Shaping a nanobody against a phage head closure protein

How does a binder grip a helix that offers greasy side chains, exposed backbone and charges of both signs, all close together? Nonpolar groups need covering, while any polar group that loses its water needs a new partner. This site on a phage head closure protein poses that problem to a nanobody. Nothing here is measured in a lab: the structures, and the verdict on each change, come from a prediction model's view of the interface.

Target: MKYKSDINTCNSGIVSIGTDKKTKTKYGGQINVKSIGDLANVHRFFFEELSKRERDFLMVSALGHSLSMKIKIPFNTLVKSKQYAVIGKDLFTISYIDHDKYCENLFLYLESVTKDE

Starting nanobody: EVQLVESGGGLVRAGGSLRLSCAASLRTSDNTSRAMGWFRQDPGKEREFVAAINWNNGRTSYPDSVKGRFTISKDNARNAVYLQMNNLKPEDTAVYYCAVVVLYRSTGEFDEYWGQGTQVTVSS

In silico complex, binder last:
């Protein structure tokens, strides 16, 4: 049986989406995005988390990325691939964006930002 | 049309290793992206993602359940992928399926192809 996640792991809520501020240190080095504070042009959307299908994993892999989370937000022209998304404390990059036939929704394919130390 | 030929399944004791192979009969044009991967299915359960590799840059991905134990690799010349499965557990018993996705960048369309599966059985 395919389990939808628990209420606490299959969320609807708010996603914050923005671009890298490209902030520099006092030494001239560029700060990597680690949290919402590192983002510019932040927009917030209600989202619904969607189940990941087998084809989604391979499709995102074909695009050169991995799939951590799939969400649906209302259709808009503000959100682009390669922007960052924040849900709670979790940071993601947007690997791929699709829409339904009548452009009512965007489907965002998110990849967790994993940091080694 | 793509045909996928899987091999390497079988019976192995817990703690042992197996290497699965999947060869694809596919020639692709420059205007495509593709990935190959492995999925598995236990009787009575949903099919589970196991591993994927991007054909162009070699980037891999795995779920936590197999990370550190399984490794996917590719052979460009043979148009094949491999799944090295180490430290096998009875829970890894399943039919393992090879799959490929070809994404056409100009249209955003993709084709997906699946093998017929190979049985892996891990005995205690």
């Amino acid at each position: 049986m395919k389990y939808k996640s628990d209420i606490n792991t299959c969320n609807s809520g708010i996603v914050s989406i923005g671009t890298d501020k490209k902030t520099k240190t006092k030494y001239g080095g560029q700060i990597n995005v680690k949290s919402i504070g590192d983002l510019a042009n932040v927009h917030r959307f209600f989202f619904e988390e969607l189940s990941k299908r087998e084809r989604d994993f391979l499709m995102v892999s074909a695009l050169g990325h991995s799939l951590s989370m799939k969400i649906k937000i209302p259709f808009n022209t503000l959100v682009k691939s390669k922007q960052y998304a924040v849900i709670g404390k979790d940071l993601f990059t947007i690997s791929y964006i699709d829409h339904d036939k009548y452009c009512e929704n965007l489907f965002l394919y998110l990849e967790s930002v994993t940091k080694d130390e | 049309e793509v045909q996928l030929v899987e091999s390497g399944g079988g019976l192995v004791r817990a703690g042992g290793s197996l290497r699965l192979s999947c060869a694809a009969s596919l020639r692709t044009s420059d205007n495509t992206s593709r990935a190959m991967g492995w999925f598995r299915q236990d009787p009575g359960k949903e099919r589970e993602f196991v591993a994927a590799i991007n054909w162009n840059n070699g980037r891999t991905s795995y779920p936590d359940s197999v990370k550190g134990r399984f490794t996917i690799s590719k052979d460009n010349a043979r148009n094949a992928v491999y799944l090295q499965m180490n430290n096998l557990k009875p829970e890894d018993t399943a039919v393992y399926y090879c799959a490929v996705v070809v994404l056409y960048r100009s249209t955003g369309e993709f084709d997906e192809y699946w093998g017929q599966g190979t049985q892996v059985t891990v005995s205690s």

Numbering runs sequentially along each chain, without an antibody scheme. The target's helix presents Glu54, Arg55, Phe57, Leu58, Met59, Ser61, Ala62 and Leu63, followed by a loop with Gly64, His65 and Ser66. Its Glu111 lies on a strand. Every swap is in the nanobody, and each step is built on and compared with the current lead, the best design so far.

What happens with p.Asn57Arg in CDR2 and p.Ala99Pro in CDR3, where the old residues only graze target Gly64 and Leu58, respectively? The design ranks worse, and the model cannot place it reliably. Proline may distort the base of CDR3, but the arginine could also be responsible.

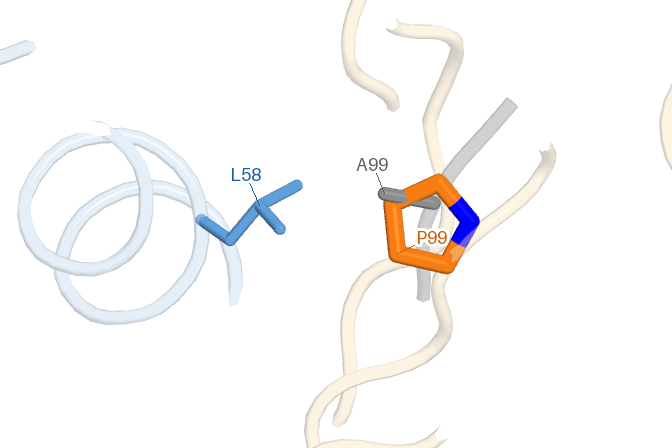
The p.Ala99Pro swap beside target Leu58, with the old side chain gray, the new one orange and the target blue. In every panel, a dashed line is a polar contact in that particular model; the text follows the consensus of the predictions, so the two can differ.

CDR1 Ser33 brushes target Ala62, while CDR2 Asn54 hydrogen-bonds to the backbone of target Ser61 and Ala62 and, through its own backbone, to Ser61. How do p.Ser33Ala and p.Asn54His fare? They rank lower, with no trustworthy pose. A histidine ring may not reproduce the amide's bonding geometry, though its effect is not isolated.

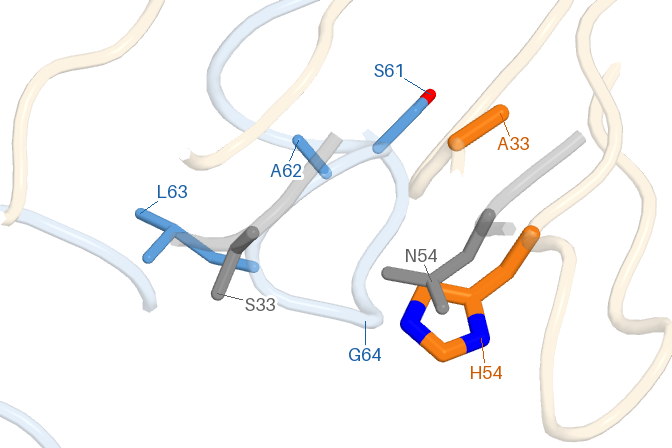
The p.Asn54His and p.Ser33Ala swaps near target Ser61 to Gly64.

Suppose p.Asn54His comes instead with two CDR3 swaps, p.Leu103Thr and p.Arg105Glu. Leu103 rests on target Leu63, and Arg105 has no lasting contact. What follows? Computed binding goes down, and the placement is uncertain. Losing the amide or the nonpolar contact could account for it.

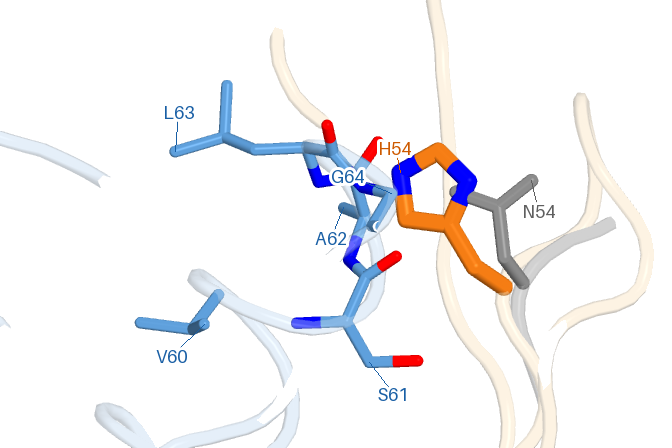
The p.Asn54His swap near target Val60 to Gly64, laid onto the earlier design's pose.

CDR1 Gly37 just reaches target Leu58. What if p.Gly37Asp joins p.Asn54Asp at the backbone-binding position? The pair is predicted to be deleterious and yields no dependable complex. Either carboxylate might lose water without gaining a partner.

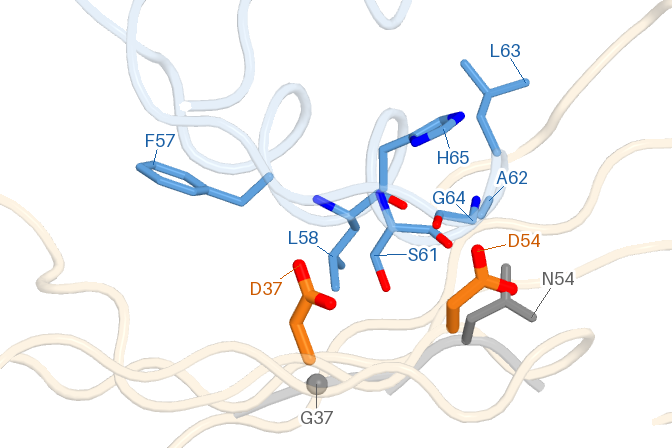
The p.Asn54Asp and p.Gly37Asp swaps near target Leu58 and Ser61 to His65, laid onto the earlier pose.

In CDR2, Asn56 makes no steady contact, while Arg59 bonds to the backbone of target Gly64 and forms a salt bridge with target Glu111. CDR3 Val101 lies against target Leu58. What do p.Asn56Ser, p.Arg59Lys and p.Val101Tyr do? The design ranks better and becomes the current lead. Tyr101 spreads across target Arg55, Leu58, Met59 and Ala62. Lys59 keeps the salt bridge and trades the Gly64 bond for contact with target His65, while Ser56 stays free. Leu103 and Phe110 lose their packing on target Leu63 and Met59, respectively. The ring's broad coverage plausibly outweighs those losses, but no swap can be credited alone.

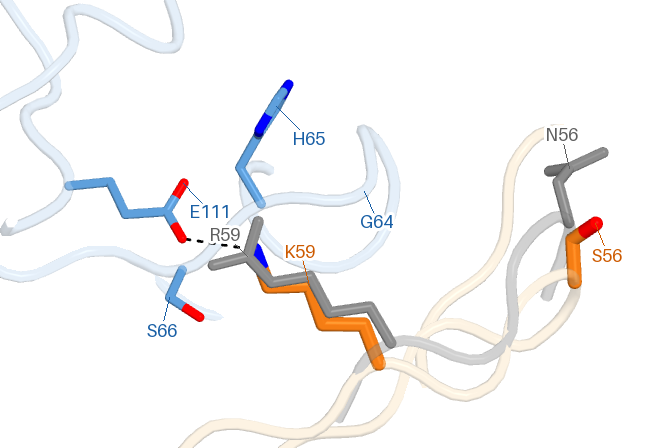
The p.Arg59Lys and p.Asn56Ser swaps with target Gly64, His65, Ser66 and Glu111.

What does p.Asn54Asp do by itself, where the amide still bonds to target Ser61 and Ala62? It ranks far worse, without a credible pose. Aspartate has nearly the same shape but cannot donate a side-chain hydrogen bond. Backbone carbonyls at this end of the helix probably need a well-placed donor and disfavor negative charge.

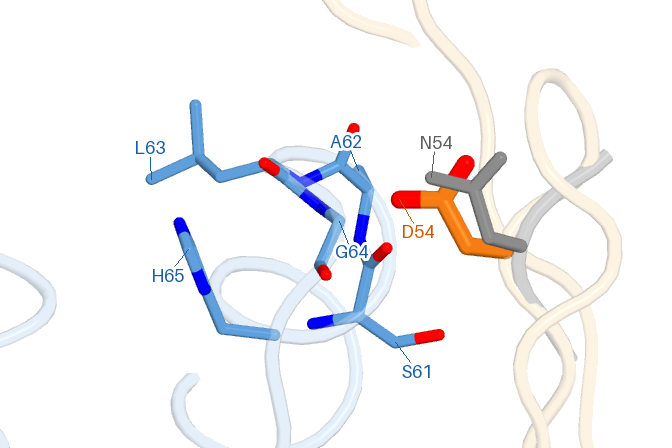
The p.Asn54Asp swap near target Ser61 to His65, laid onto the earlier pose.

Leu103 now only skims target Leu63. How does p.Leu103Phe compare? It is predicted to weaken binding, and the docking becomes unreliable. Such a faint original contact does little to explain why.

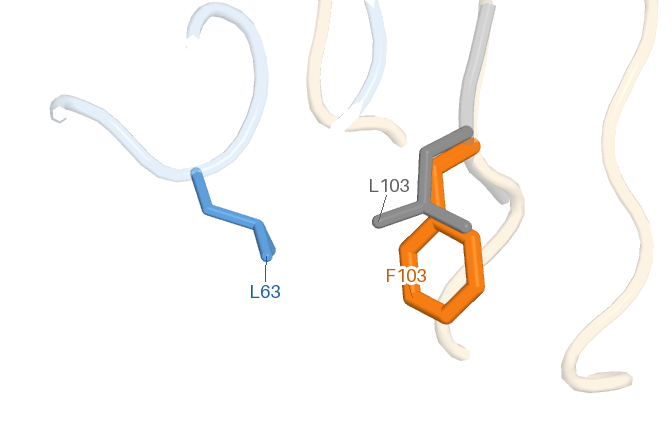
The p.Leu103Phe swap beside target Leu63.

Consider p.Asn54Leu, p.Tyr101Thr and p.Glu112Asp. They replace the backbone-binding amide, the ring on the helix and a CDR3 glutamate lightly touching target Arg55 and Leu58. What results? Computed binding drops sharply, leaving no reliable pose. Leucine's side chain cannot hydrogen-bond and threonine covers little surface, so several losses may add up.

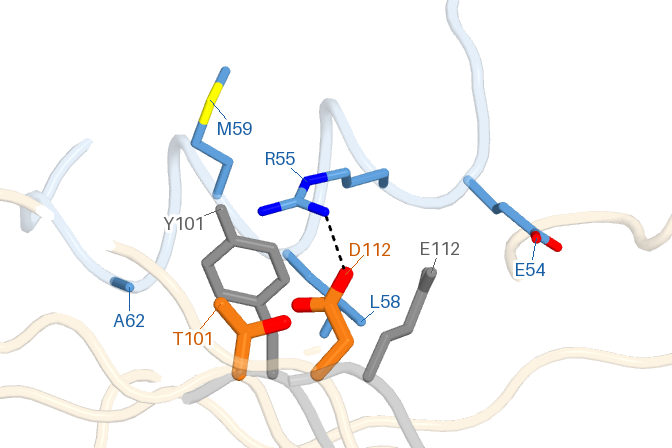
The p.Tyr101Thr and p.Glu112Asp swaps near target Glu54, Arg55, Leu58, Met59 and Ala62.

CDR2 Thr60 grazes target Ser66, and Tyr101 lies along the helix. Where do p.Thr60Ile and p.Tyr101Trp rank? Much lower, and the model settles on no convincing arrangement. Tryptophan may fit the tyrosine's place poorly, although isoleucine could contribute.

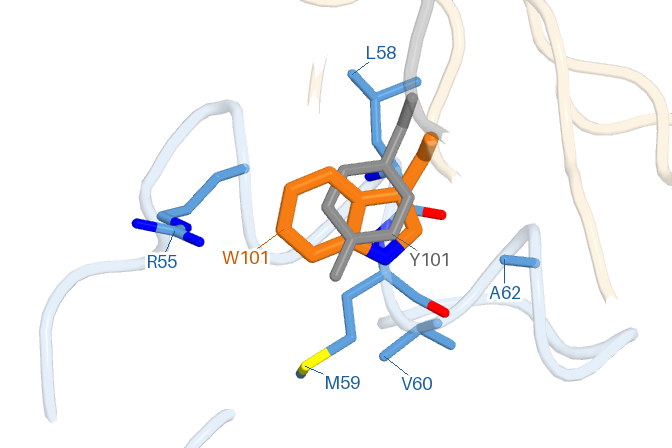
The p.Tyr101Trp swap near target Arg55, Leu58, Met59, Val60 and Ala62.

What about p.Ala99Val alone, at the edge of target Leu58? It ranks worse, with its position unresolved. A branched side chain may not suit the space or backbone shape at the base of CDR3.

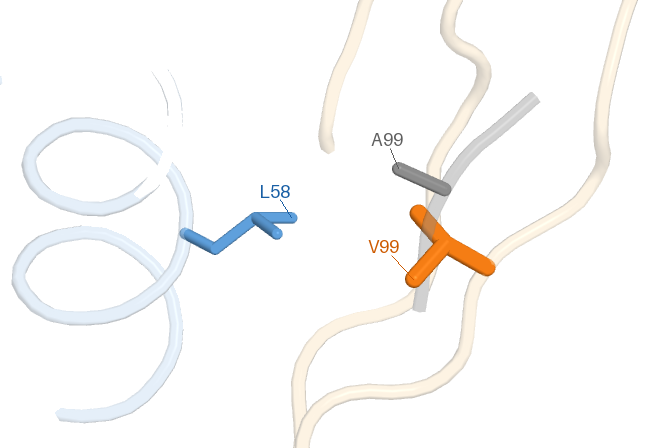
The p.Ala99Val swap beside target Leu58.

CDR1 Ala35 nestles against target Ser61 and Ala62. What is the effect of p.Ala35Arg? It is predicted to be strongly deleterious, and no reliable complex emerges. The helix probably comes too close for a long, charged side chain.

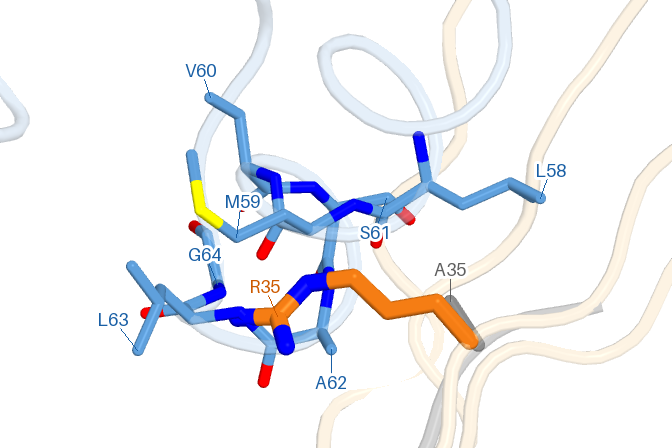
The p.Ala35Arg swap near target Leu58 to Gly64, laid onto the earlier pose.

In the current lead, CDR3 Phe110 leans on target Arg55, and Ala99 is still near target Leu58. How do p.Ala99Gly and p.Phe110Leu perform? They rank far lower, with doubtful placement. Glycine may loosen the loop, and leucine lacks an aromatic face for the arginine; either could matter.

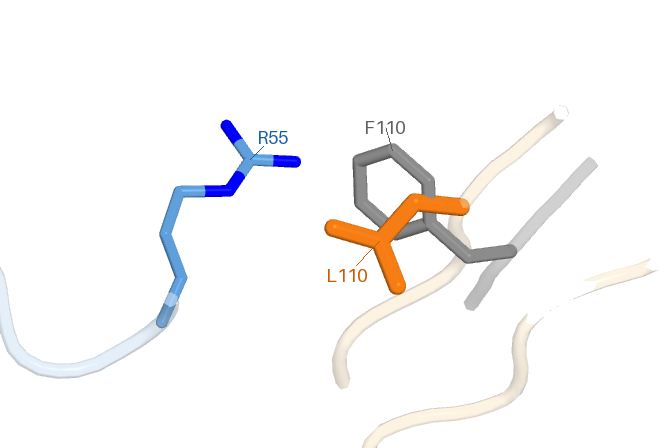
The p.Phe110Leu swap beside target Arg55.

What if p.Ala99Gly is paired with p.Gly37Gln, changing two small residues that border target Leu58? Computed binding falls steeply, and the pose is uncertain. Glutamine may crowd the leucine, but glycine at 99 is shared with the previous step and could be the cause.

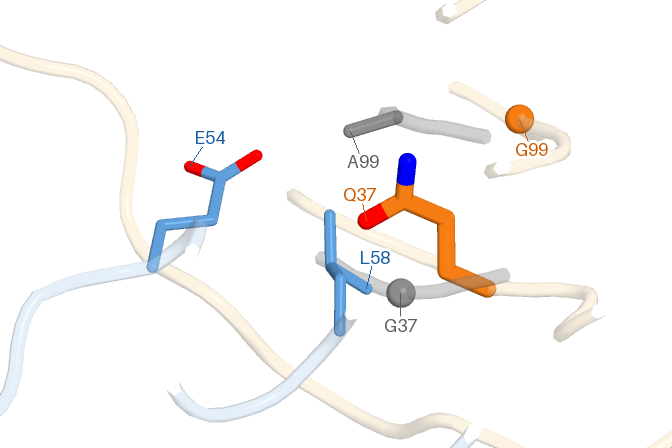
The p.Gly37Gln and p.Ala99Gly swaps near target Glu54 and Leu58.

Ser33 now sits against target Ala62, Lys59 meets target His65 and Glu111, and Tyr101 covers the helix. What comes of p.Ser33Gly, p.Lys59Ile and p.Tyr101Leu? The design ranks much worse and cannot be placed with confidence. Isoleucine cannot form the salt bridge and leucine offers less surface than tyrosine, both plausible costs.

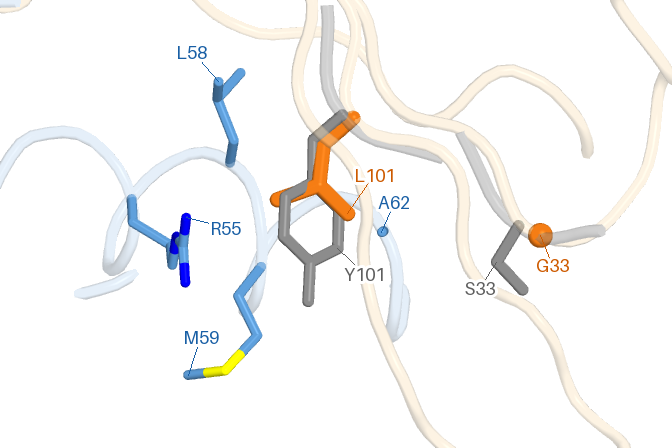
The p.Tyr101Leu and p.Ser33Gly swaps near target Arg55, Leu58, Met59 and Ala62.

At those same contacts, what if p.Ser33Ile accompanies p.Lys59Arg and p.Tyr101Val, which restore the starting residues? This is predicted to weaken binding greatly, with no dependable pose. That fits the earlier gain coming from positions 59 or 101, though isoleucine might also crowd target Ala62.

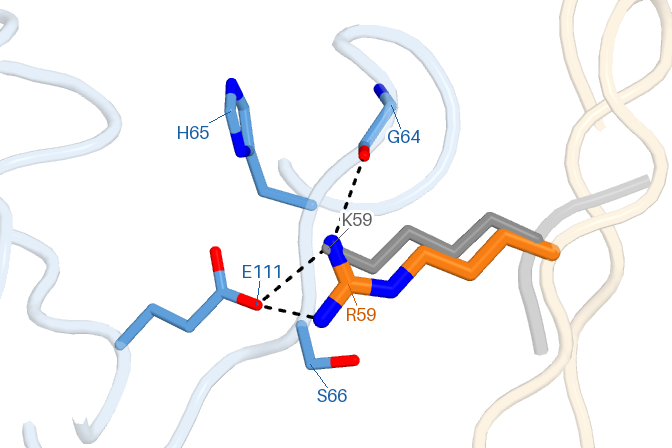
The p.Lys59Arg swap near target Gly64, His65, Ser66 and Glu111.

What does p.Phe110Tyr do to the ring resting on target Arg55? It ranks higher and takes over as the current lead. Tyr110 keeps the packing and adds a hydrogen bond to Arg55. Since only a hydroxyl is added, that bond is the likely reason.

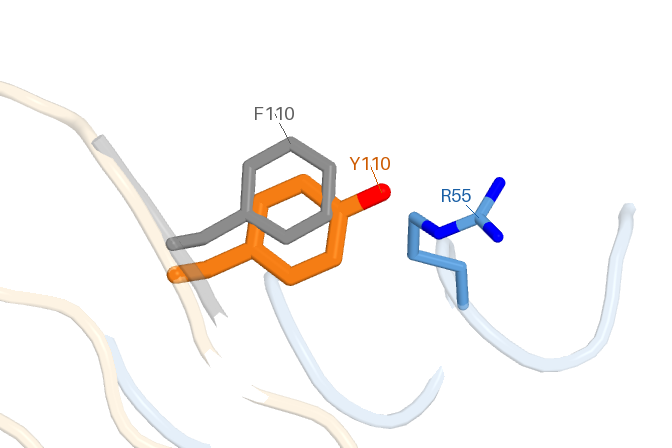
The p.Phe110Tyr swap beside target Arg55.

In CDR2, Ala52 scarcely meets target Ser61, and Asn57 brushes target Gly64. How do p.Ala52Val and p.Asn57Ser fare? The pair is predicted to be beneficial and is carried forward. Val52 presses against target Leu58 and Ser61, Ser57 has no steady contact, and the nanobody's own Ser61 loses contact with target Ser66. Valine probably fills a gap, though the two swaps are not separated.

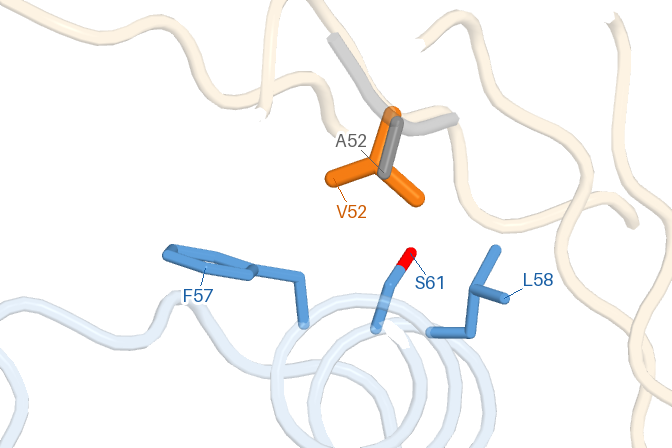
The p.Ala52Val swap near target Phe57, Leu58 and Ser61.

Neither CDR1 Thr32 nor CDR3 Ser106 makes lasting contact with the target. What follows from p.Thr32Ser and p.Ser106Pro? The pair is predicted to be neutral, so the current lead stands. Both positions stay off the interface. Leu103 regains its packing on target Leu63 while Asn54 loses its bond to target Ala62, shifts that may offset each other.

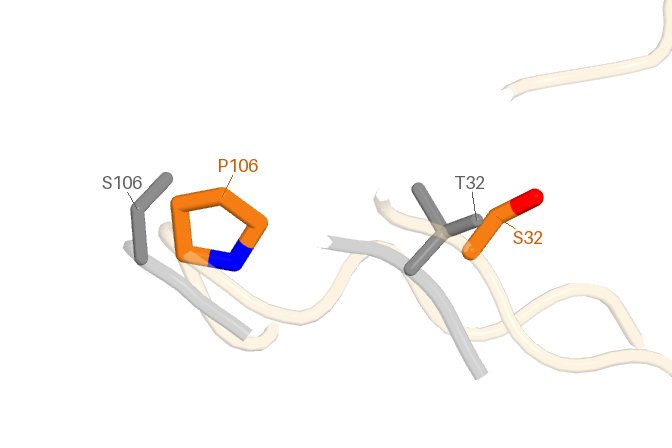
The p.Thr32Ser and p.Ser106Pro swaps, with no target residue close enough to draw.

The best design overall carries p.Ala52Val, p.Asn56Ser, p.Asn57Ser, p.Arg59Lys, p.Val101Tyr and p.Phe110Tyr. It ranks far better than the start, and its predicted interface is moderately confident.

Final nanobody: EVQLVESGGGLVRAGGSLRLSCAASLRTSDNTSRAMGWFRQDPGKEREFVAVINWSSGKTSYPDSVKGRFTISKDNARNAVYLQMNNLKPEDTAVYYCAVYVLYRSTGEYDEYWGQGTQVTVSS

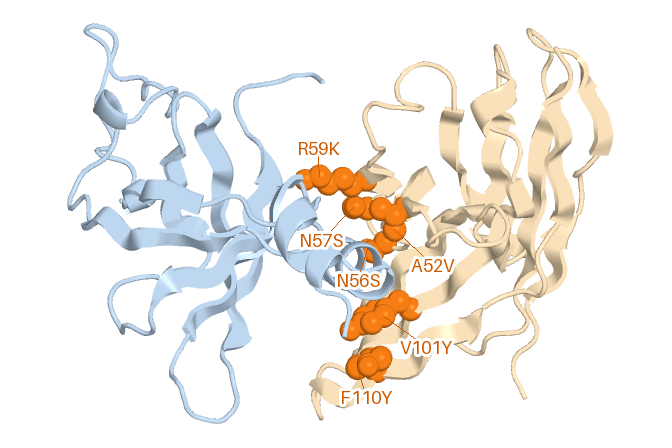
The final complex, with the target pale blue, the nanobody pale orange and side chains that differ from the start as orange spheres.

What, then, does this target want? The predictions favor close nonpolar cover around its Leu58, supplied by nanobody Tyr101, Val52, Ala99 and framework Phe39. Framework Phe49 covers target Phe57, and Arg47 and Trp114 meet target Glu54, though no framework position is varied here. Polar groups are best matched individually: Asn54 with the backbone of target Ser61 and Ala62, a positive charge at nanobody position 59 with target Glu111, and Tyr110 plus a Glu112 salt bridge with target Arg55.

The predictions favor keeping alanine at nanobody positions 35 and 99. Single swaps argue against arginine at 35, aspartate at 54, valine at 99 and phenylalanine at 103. Replacing Gly37 or Tyr101 also ranks lower every time, but always alongside other swaps, so those warnings are less certain.